The target was a eukaryotic cysteine protease inhibitor, or possibly one domain of it.

Target sequence: MSRPGGLGNARPADDEVNLLVAGVKADLENKAGRTFADLKPVSYATQVVAGINYFVKIAVAEGEYIHARIYRDLQRNVSVHSVQTGKSETDELEYF

Starting nanobody, numbered sequentially along the chain: QVQLVESGGGLVQAGGSLRLSCAASGFTGRIIALWWYRQAPGKEREWVAAIFIKEGVSWYADSVKGRFTISRDNAKNTVYLQMNSLKPEDTAVYYCNVEAIVSPTGIEDYWGQGTQVTVSA

The predicted pose of the binder on its target:
């Protein structure tokens, strides 16, 4: 049984996560192995670490979603840790 | 216009305490995080403490953990750094920083002018 630092409840996308995702579009495409015409964050949850992990549901086309794990460290660097493709609108945000 | 005014610096003997304040005014955006940084002579500026507003959590550099406490007064838009058990190596100019969303497309940093802390042996 493992328990990472607490993953918060999912909440609707806001200006903060919208700016975060926009700033890493190229990295998201790299990790996903494809380009996206648009990235529309839908919801996200956070995990407090030495910084913040963001787990973000992102609409990338009609009916197509990805979940992204994006890390903001205490030096204010933002990076994409990993991406899960082939997600649905109803798949829950979980630790990965 | 955004203004950050630091105060509370000075000369103190090792083992002593100081409380730094940073009064913020003129913000129209949403504050994400409040930071304290310091810069000793001949060294790069380094972060010391942070408080993230949405998450309600604080972090500290290893060198100050257990000795320094960051806090804020929501009513006065003021952030504090309580510095206890001060050591000569804490000697530096201390800067406050406000990280805020000011427009739909931008995050901006605002810096104070800094306040000198000198810790004598």
């Amino acid at each position: 049984m493992s328990r990472p630092g607490g993953l918060g409840n999912a909440r609707p996308a806001d200006d903060e996560v919208n700016l975060l995702v926009a700033g890493v579009k190229a990295d998201l495409e790299n990790k996903a192995g494809r380009t996206f015409a648009d990235l529309k964050p839908v919801s996200y949850a956070t995990q407090v670490v030495a910084g913040i992990n963001y787990f973000v549901k992102i609409a990338v086309a009609e009916g197509e979603y990805i979940h992204a794990r994006i890390y903001r460290d205490l030096q204010r660097n933002v990076s994409v840790h990993s991406v899960q493709t082939g997600k649905s609108e109803t798949d829950e945000l979980e630790y990965f | 216009q955004v203004q950050l005014v630091e105060s509370g610096g000075g000369l103190v003997q090792a083992g002593g305490s100081l409380r730094l304040s940073c009064a913020a005014s003129g913000f129209t955006g949403r504050i994400i995080a409040l930071w304290w940084y310091r810069q000793a002579p001949g060294k790069e500026r380094e972060w010391v403490a942070a408080i993230f507003i949405k998450e309600g959590v604080s972090w500290y550099a290893d060198s100050v953990k257990g000795r320094f406490t960051i806090s804020r007064d929501n009513a006065k838009n003021t952030v504090y750094l309580q510095m206890n058990s001060l050591k000569p190596e804490d000697t530096a100019v201390y800067y406050c920083n406000v990280e805020a969303i000011v427009s739909p497309t931008g995050i901006e940093d605002y810096w104070g002018q800094g306040t000198q802390v000198t810790v004598s042996a």

Every structure and binding outcome here was computed, and none was measured.

## Variant 1: Ile32→Asp and Glu55→Arg

In silico, the Ile32→Asp and Glu55→Arg variant's affinity fell far below that of the starting design. The binder's Ile32, in CDR1, had grazed target Glu16 and Arg72, while Glu55, in CDR2, had packed against target Val48 and Ile52. The variant could not be placed confidently on the target. An acid near Glu16 or a reversed charge at 55 may have been responsible, and the starting sequence remained the working design.

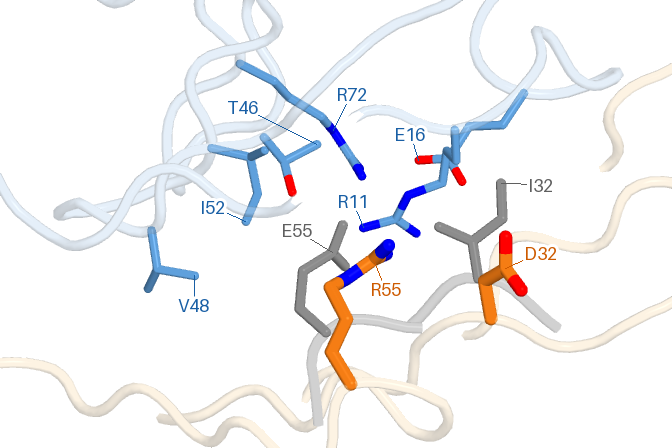
Glu55→Arg and Ile32→Asp laid onto the earlier pose near target Arg11, Glu16, Val48, Ile52 and Arg72, with old side chains gray, new ones orange and target residues blue. These views use one predicted model apiece and draw its polar contacts as dashes; the text follows the consensus of the predictions, so the two can differ.

## Variant 2: Phe52→Val and Ile101→Val

Predicted affinity following Phe52→Val and Ile101→Val turned out far lower. The binder's Phe52 had rested against target Ile52 and Arg72, and Ile101, in CDR3, against Asp15, Glu16 and Leu19. Both substitutions shortened a hydrophobic side chain, but no reliable complex emerged to show which mattered. Neither was kept.

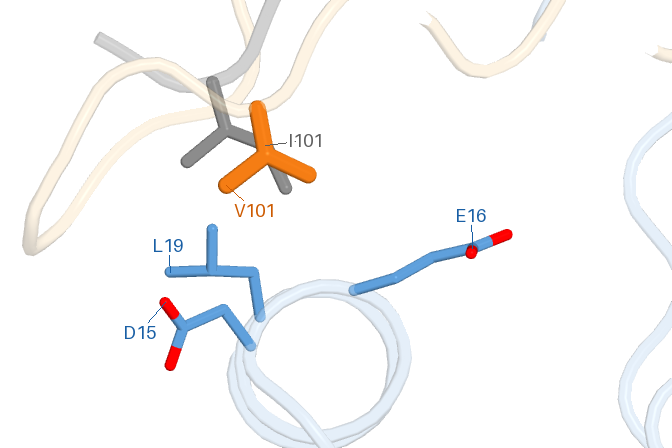
Ile101→Val beside target Asp15, Glu16 and Leu19.

## Variant 3: Val57→Ser and Glu99→Asn

In the Val57→Ser and Glu99→Asn variant, the binder's modelled hold on the target was much weaker. Val57 had packed against target Val48, and Glu99 had formed salt bridges with target Arg72 and Arg76. The new binding arrangement was uncertain. Serine offers little hydrophobic surface and asparagine has no charge to attract arginine, so either could have hurt. Both were dropped.

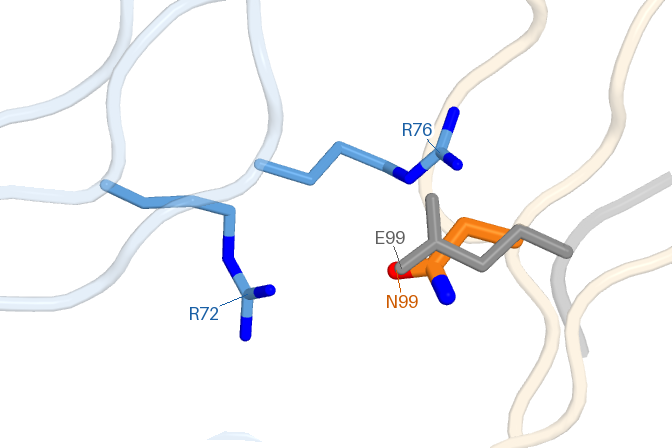
Glu99→Asn beside target Arg72 and Arg76.

## Variant 4: Phe52→Tyr and Gly106→Lys

With Phe52→Tyr and Gly106→Lys installed, the nanobody was predicted to be a superior binder. Tyrosine kept the packing against target Ile52 and hydrogen-bonded to Arg72, where phenylalanine had only packed. Lys106, in CDR3, brushed target Leu19 as glycine had, and the binder's Trp59 stopped packing on target Val49. The hydrogen bond was a plausible benefit, though the substitutions could not be credited separately. This became the working design.

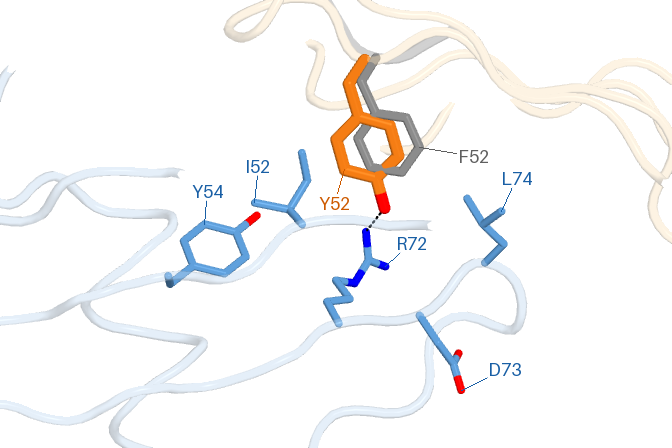
Phe52→Tyr among target Ile52, Tyr54, Arg72, Asp73 and Leu74.

## Variant 5: Tyr52→Ile and Trp59→Asp

The computed affinity of the Tyr52→Ile and Trp59→Asp variant declined steeply relative to the working design. Trp59, in CDR2, had lain across target Val48, Gly51, Ile52 and Leu74 while hydrogen-bonding to the backbone of Val49. A small, charged aspartate seems a poor match for that nonpolar patch, and isoleucine could not reproduce Tyr52's hydrogen bond to Arg72. No dependable pose was found, and the pair was discarded.

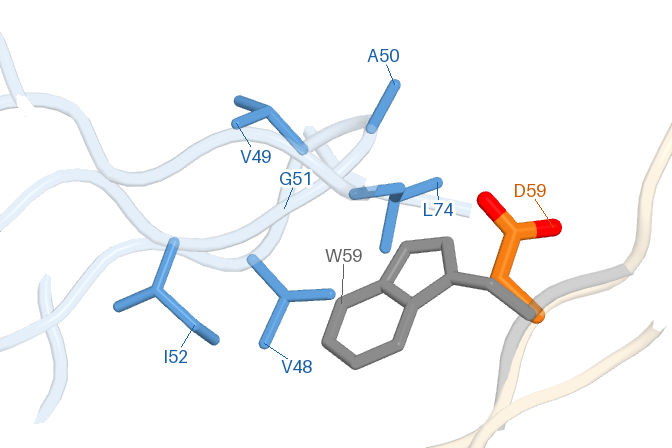
Trp59→Asp laid onto the earlier pose, with target Val48, Val49, Ala50, Gly51, Ile52 and Leu74.

## Variant 6: Leu34→Ile and Ile101→Val

After Leu34→Ile and Ile101→Val, predicted affinity was higher. Position 34, in CDR1, made no lasting target contact with either side chain, and Val101 packed against target Asp15 and Glu16 just as isoleucine had, so the contacts did not explain the gain. Valine at 101 was evidently tolerated here, despite its part in variant 2. Both substitutions entered the working design.

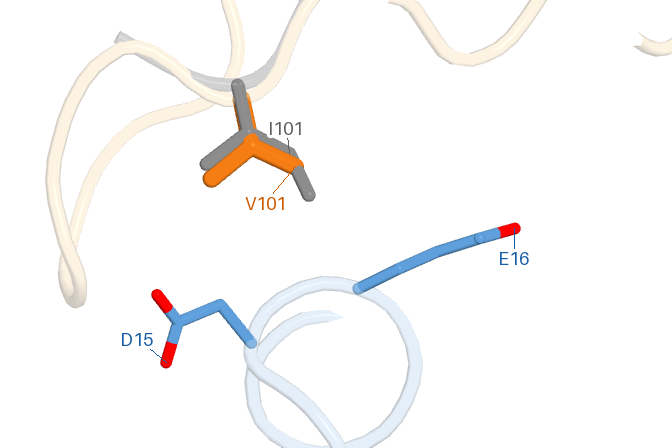
Ile101→Val next to target Asp15 and Glu16.

## Variant 7: Lys54→Tyr and Ile107→Val

The Lys54→Tyr and Ile107→Val variant had a weaker predicted hold on the target. The binder's Lys54, in CDR2, had formed salt bridges with target Asp14 and Glu16 and a hydrogen bond to Tyr44, despite lying against the like-charged Arg11. Tyrosine kept only the packing on Arg11. In CDR3, Val107 hardly reached target Leu19, which isoleucine had packed against.

New contacts elsewhere, including a salt bridge from the binder's Arg30 to target Glu16, apparently did not compensate. The working design stood.

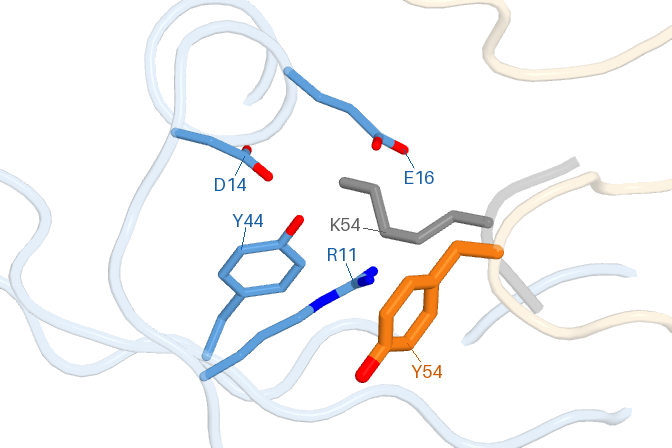
Lys54→Tyr among target Arg11, Asp14, Glu16 and Tyr44.

## Variant 8: Tyr52→Phe and Lys54→Pro

Carrying Tyr52→Phe and Lys54→Pro, the nanobody was modelled as a far inferior binder. Tyr52 had been packing only on target Ile52 in the working design, and phenylalanine kept that contact and added Leu74. Proline touched Arg11 but lost lysine's salt bridges and hydrogen bond. The binder's Trp59 also shifted off target Gly51 and Ile52 toward Val49, suggesting that proline's rigid backbone may have disturbed CDR2. Neither substitution was retained.

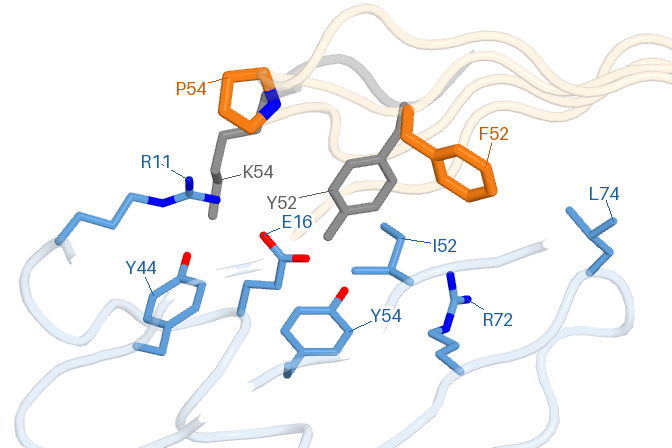
Lys54→Pro and Tyr52→Phe with target Arg11, Glu16, Tyr44, Ile52, Arg72 and Leu74.

## Variant 9: Ile32→Leu and Ile107→Val

In silico, affinity declined with Ile32→Leu and Ile107→Val. Leu32 still packed on target Glu16 and Val107 on target Leu19, although the binder's Val101 lost touch with Glu16. Such similar contacts offered little explanation beyond a possible subtle change in fit. The working design kept both isoleucines.

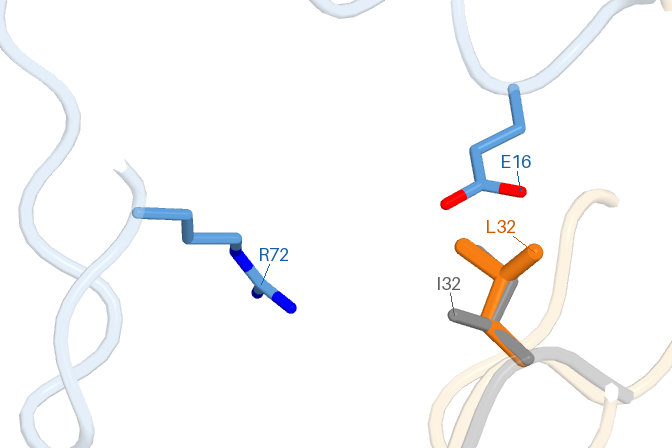
Ile32→Leu near target Glu16 and Arg72.

## Variant 10: Arg30→Pro and Lys106→Gly

Computed affinity following Arg30→Pro and Lys106→Gly came out lower. Arg30, in CDR1, had only skimmed target Asp14, and proline made no consistent contact. Position 106 stayed at the fringe of target Leu19, while the binder's Val101 again slipped off Glu16. Removing positive charge near an acidic stretch of the target may have been costly, as may altered loop flexibility. The pair was set aside.

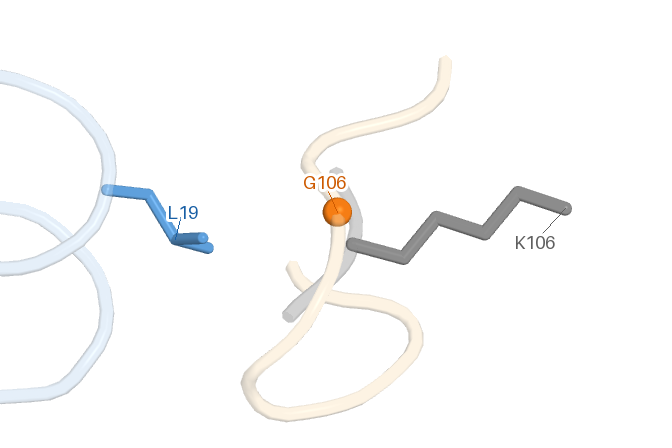
Lys106→Gly near target Leu19.

## Variant 11: Lys54→Asn and Thr105→Lys

With Lys54→Asn and Thr105→Lys, the binder's predicted grip was weaker. The shorter, neutral Asn54 only grazed target Arg11 and Tyr44 and gave up the salt bridges to Asp14 and Glu16. Position 105, in CDR3, remained marginal to target Leu19. The binder's Arg30 paired with Glu16, as it had whenever Lys54 was replaced, yet seemed unable to stand in for it. The working design was unchanged.

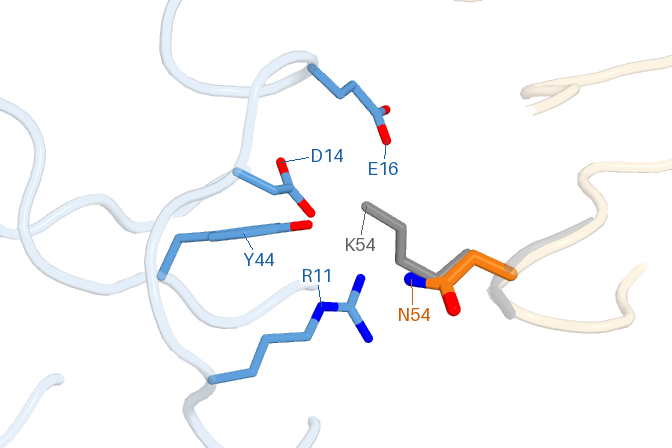
Lys54→Asn among target Arg11, Asp14, Glu16 and Tyr44.

## Variant 12: Val57→Glu and Asp109→Asn

Val57→Glu and Asp109→Asn together gave a much poorer predicted binder. In CDR3, Asp109's salt bridge with target Arg76 became a neutral hydrogen bond. Glu57 still touched target Val48, but nearby Trp59 lost its hydrogen bond to the Val49 backbone and its packing on target Gly51 and Ile52. Both the weakened charge pairing and an acid beside the nonpolar patch were plausible causes. Neither substitution went forward.

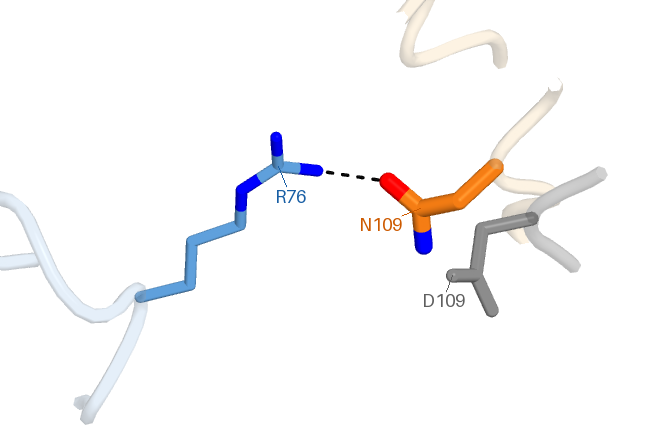
Asp109→Asn beside target Arg76.

## Variant 13: Ile53→Val and Gly56→Arg

The Ile53→Val and Gly56→Arg variant's computed affinity was about on par with the working design. Neither CDR2 position engaged the target steadily before or after, which probably explained why even a bulky arginine was tolerated. Added packing elsewhere, such as the binder's Tyr37 against target Arg76, brought no clear advantage, and the working design stayed as it was.

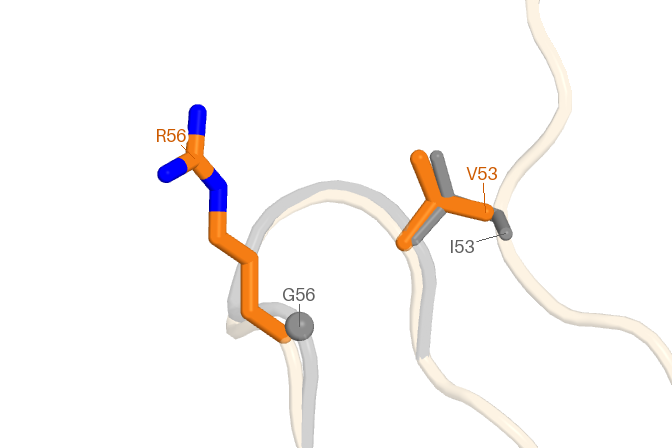
Ile53→Val and Gly56→Arg, with no target residue close enough to be drawn.

## Variant 14: Glu55→Ala and Pro104→Asp

Predicted affinity after Glu55→Ala and Pro104→Asp was far lower. In the working design, Glu55 now formed a salt bridge with target Arg11 and a hydrogen bond with Thr46, neither of which alanine's side chain can make. Pro104, in CDR3, had sat lightly against target Asp15 and Leu19, where an aspartate might meet charge repulsion. The variant's placement was too uncertain to check either idea, and it was dropped.

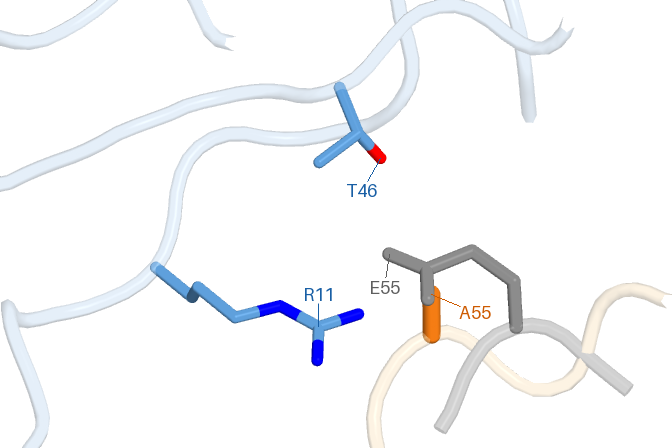
Glu55→Ala beside target Arg11 and Thr46.

## Variant 15: Tyr52→Ser and Ile107→Thr

In the Tyr52→Ser and Ile107→Thr variant, the modelled hold on the target was essentially unchanged. Packing by Ser52 on target Ile52 and by Thr107 on target Leu19 dwindled to slight contact, while the binder's Val101 traded Glu16 for Leu19. That shift may have compensated. Neither the ring at 52 nor a large hydrophobic side chain at 107 appeared essential, but the working design was retained.

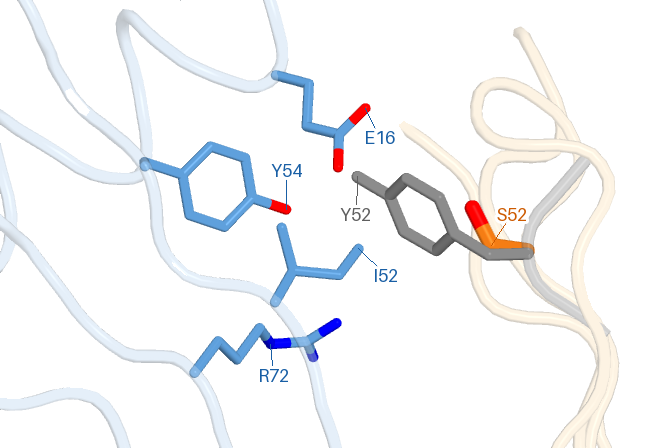
Tyr52→Ser among target Glu16, Ile52, Tyr54 and Arg72.

## Variant 16: Tyr52→Glu and Glu55→Ser

With Tyr52→Glu and Glu55→Ser in place, the nanobody was expected to bind far more poorly, and no convincing complex was obtained. Serine could not replace Glu55's salt bridge to target Arg11, while Glu52 put a charge where tyrosine had met the hydrophobic target Ile52. Either might have caused the decline, and both were discarded.

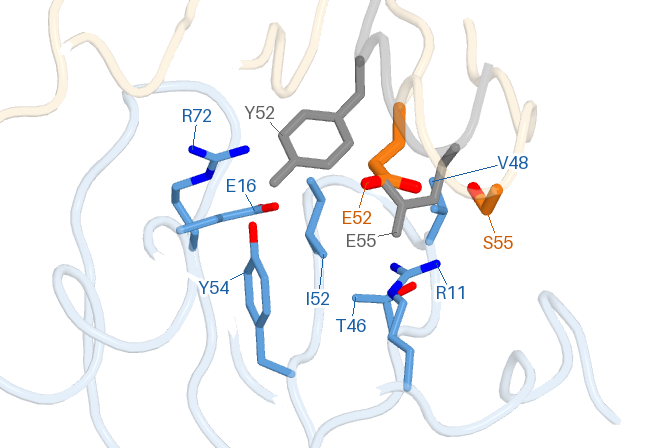
Tyr52→Glu and Glu55→Ser with target Arg11, Glu16, Thr46, Val48, Ile52 and Arg72.

## Variant 17: Ser58→Thr and Lys106→Glu

In silico, the Ser58→Thr and Lys106→Glu variant's affinity fell below the working design's. Position 58, in CDR2, had no steady partner either way, and Glu106 brushed target Leu19 as lysine had. Direct contacts did not account for the loss. Together with variants 4 and 10, it hinted that positive charge at 106 helped at a distance, perhaps through target Asp15 and Glu16. The pair was not kept.

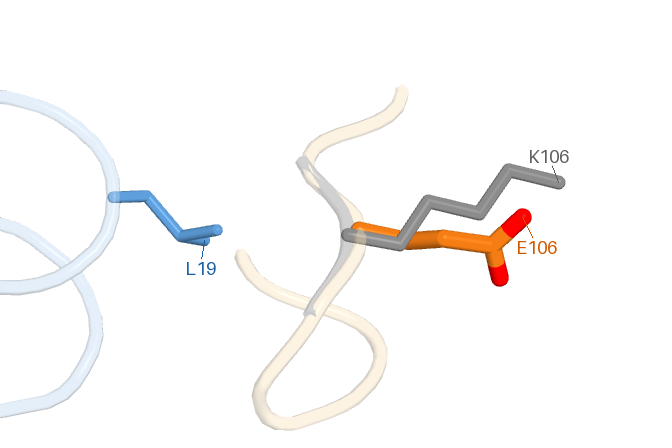
Lys106→Glu near target Leu19.

## Variant 18: Tyr52→Lys and Trp59→Leu

Modelled affinity following Tyr52→Lys and Trp59→Leu turned out much lower, with no trustworthy pose. Leucine is hydrophobic but lacks tryptophan's broad ring and its side-chain hydrogen-bond donor, so it probably could not serve the patch around target Val48 and Val49. Lysine, replacing tyrosine's packing on target Ile52, also brought a positive charge near Arg72. The working design stood.

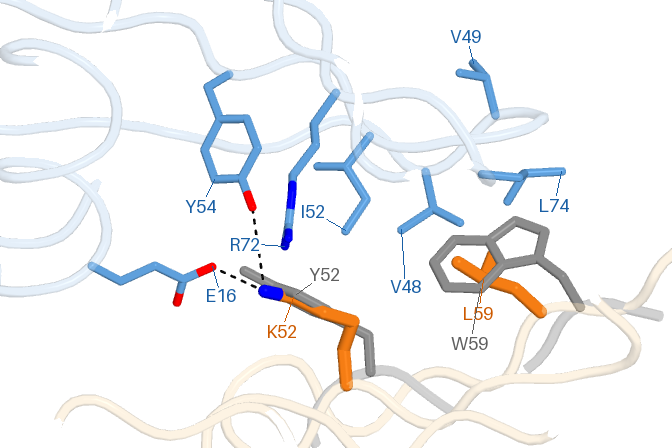
Trp59→Leu and Tyr52→Lys with target Val48, Val49, Ile52, Tyr54, Arg72 and Leu74.

## Variant 19: Ile32→Tyr and Glu55→Asn

The Ile32→Tyr and Glu55→Asn variant's predicted hold was far weaker, and its position on the target was unresolved. Tyrosine may have crowded the spot where Ile32 packed on target Glu16. Asparagine might still hydrogen-bond to target Thr46, but lacked the charge to pair with Arg11. Neither substitution was adopted.

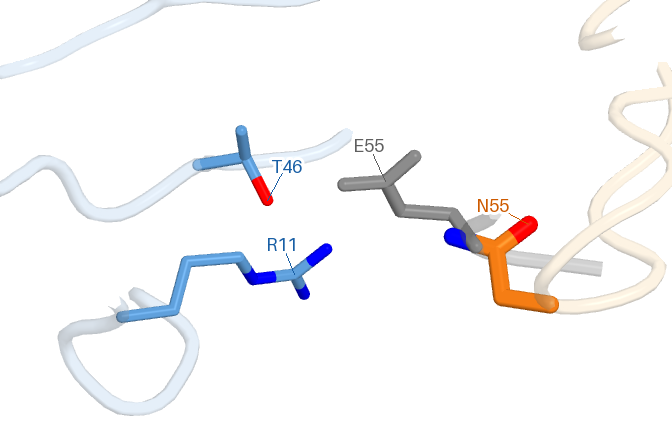
Glu55→Asn laid onto the earlier pose beside target Arg11 and Thr46.

## The final design

The best design was variant 6, carrying Leu34→Ile, Phe52→Tyr, Ile101→Val and Gly106→Lys. It was predicted to bind far better than the start, with moderate confidence in the modelled interface.

Final sequence: QVQLVESGGGLVQAGGSLRLSCAASGFTGRIIAIWWYRQAPGKEREWVAAIYIKEGVSWYADSVKGRFTISRDNAKNTVYLQMNSLKPEDTAVYYCNVEAVVSPTKIEDYWGQGTQVTVSA

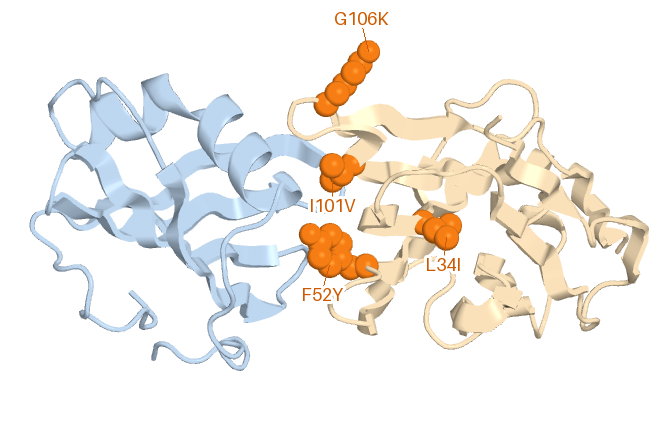
The final complex, with the target pale blue, the binder pale orange and side chains that differ from the start as orange spheres.

## What the target wants from a binder

The predictions favored a broad aromatic side chain on the target's nonpolar patch. The binder's Trp59 covered target Val48, Gly51, Ile52 and Leu74 and hydrogen-bonded to the Val49 backbone. Val57 supported it at Val48, as did the untested Trp35 and Trp47 at Leu74.

Around that patch, they favored complementary charges: Lys54 for target Asp14 and Glu16, Glu55 for Arg11, Glu99 for Arg72 and Asp109 for Arg76, which also hydrogen-bonded with the binder's Tyr37 and Asn97. Along the target's helix, Ile32, Val101 and Ile107 supplied aliphatic packing against Asp15, Glu16 and Leu19, and lysine was favored at 106. Positions 53 and 56 had latitude, and serine at 52 with threonine at 107 did about as well as tyrosine with isoleucine.

The predictions argued against removing the paired charges, shrinking Trp59, making position 57 polar or putting a charge at 52. Because substitutions always came in pairs, these preferences remain inferences, best supported at Lys54 and Glu55, where several different replacements all accompanied weaker predicted binding.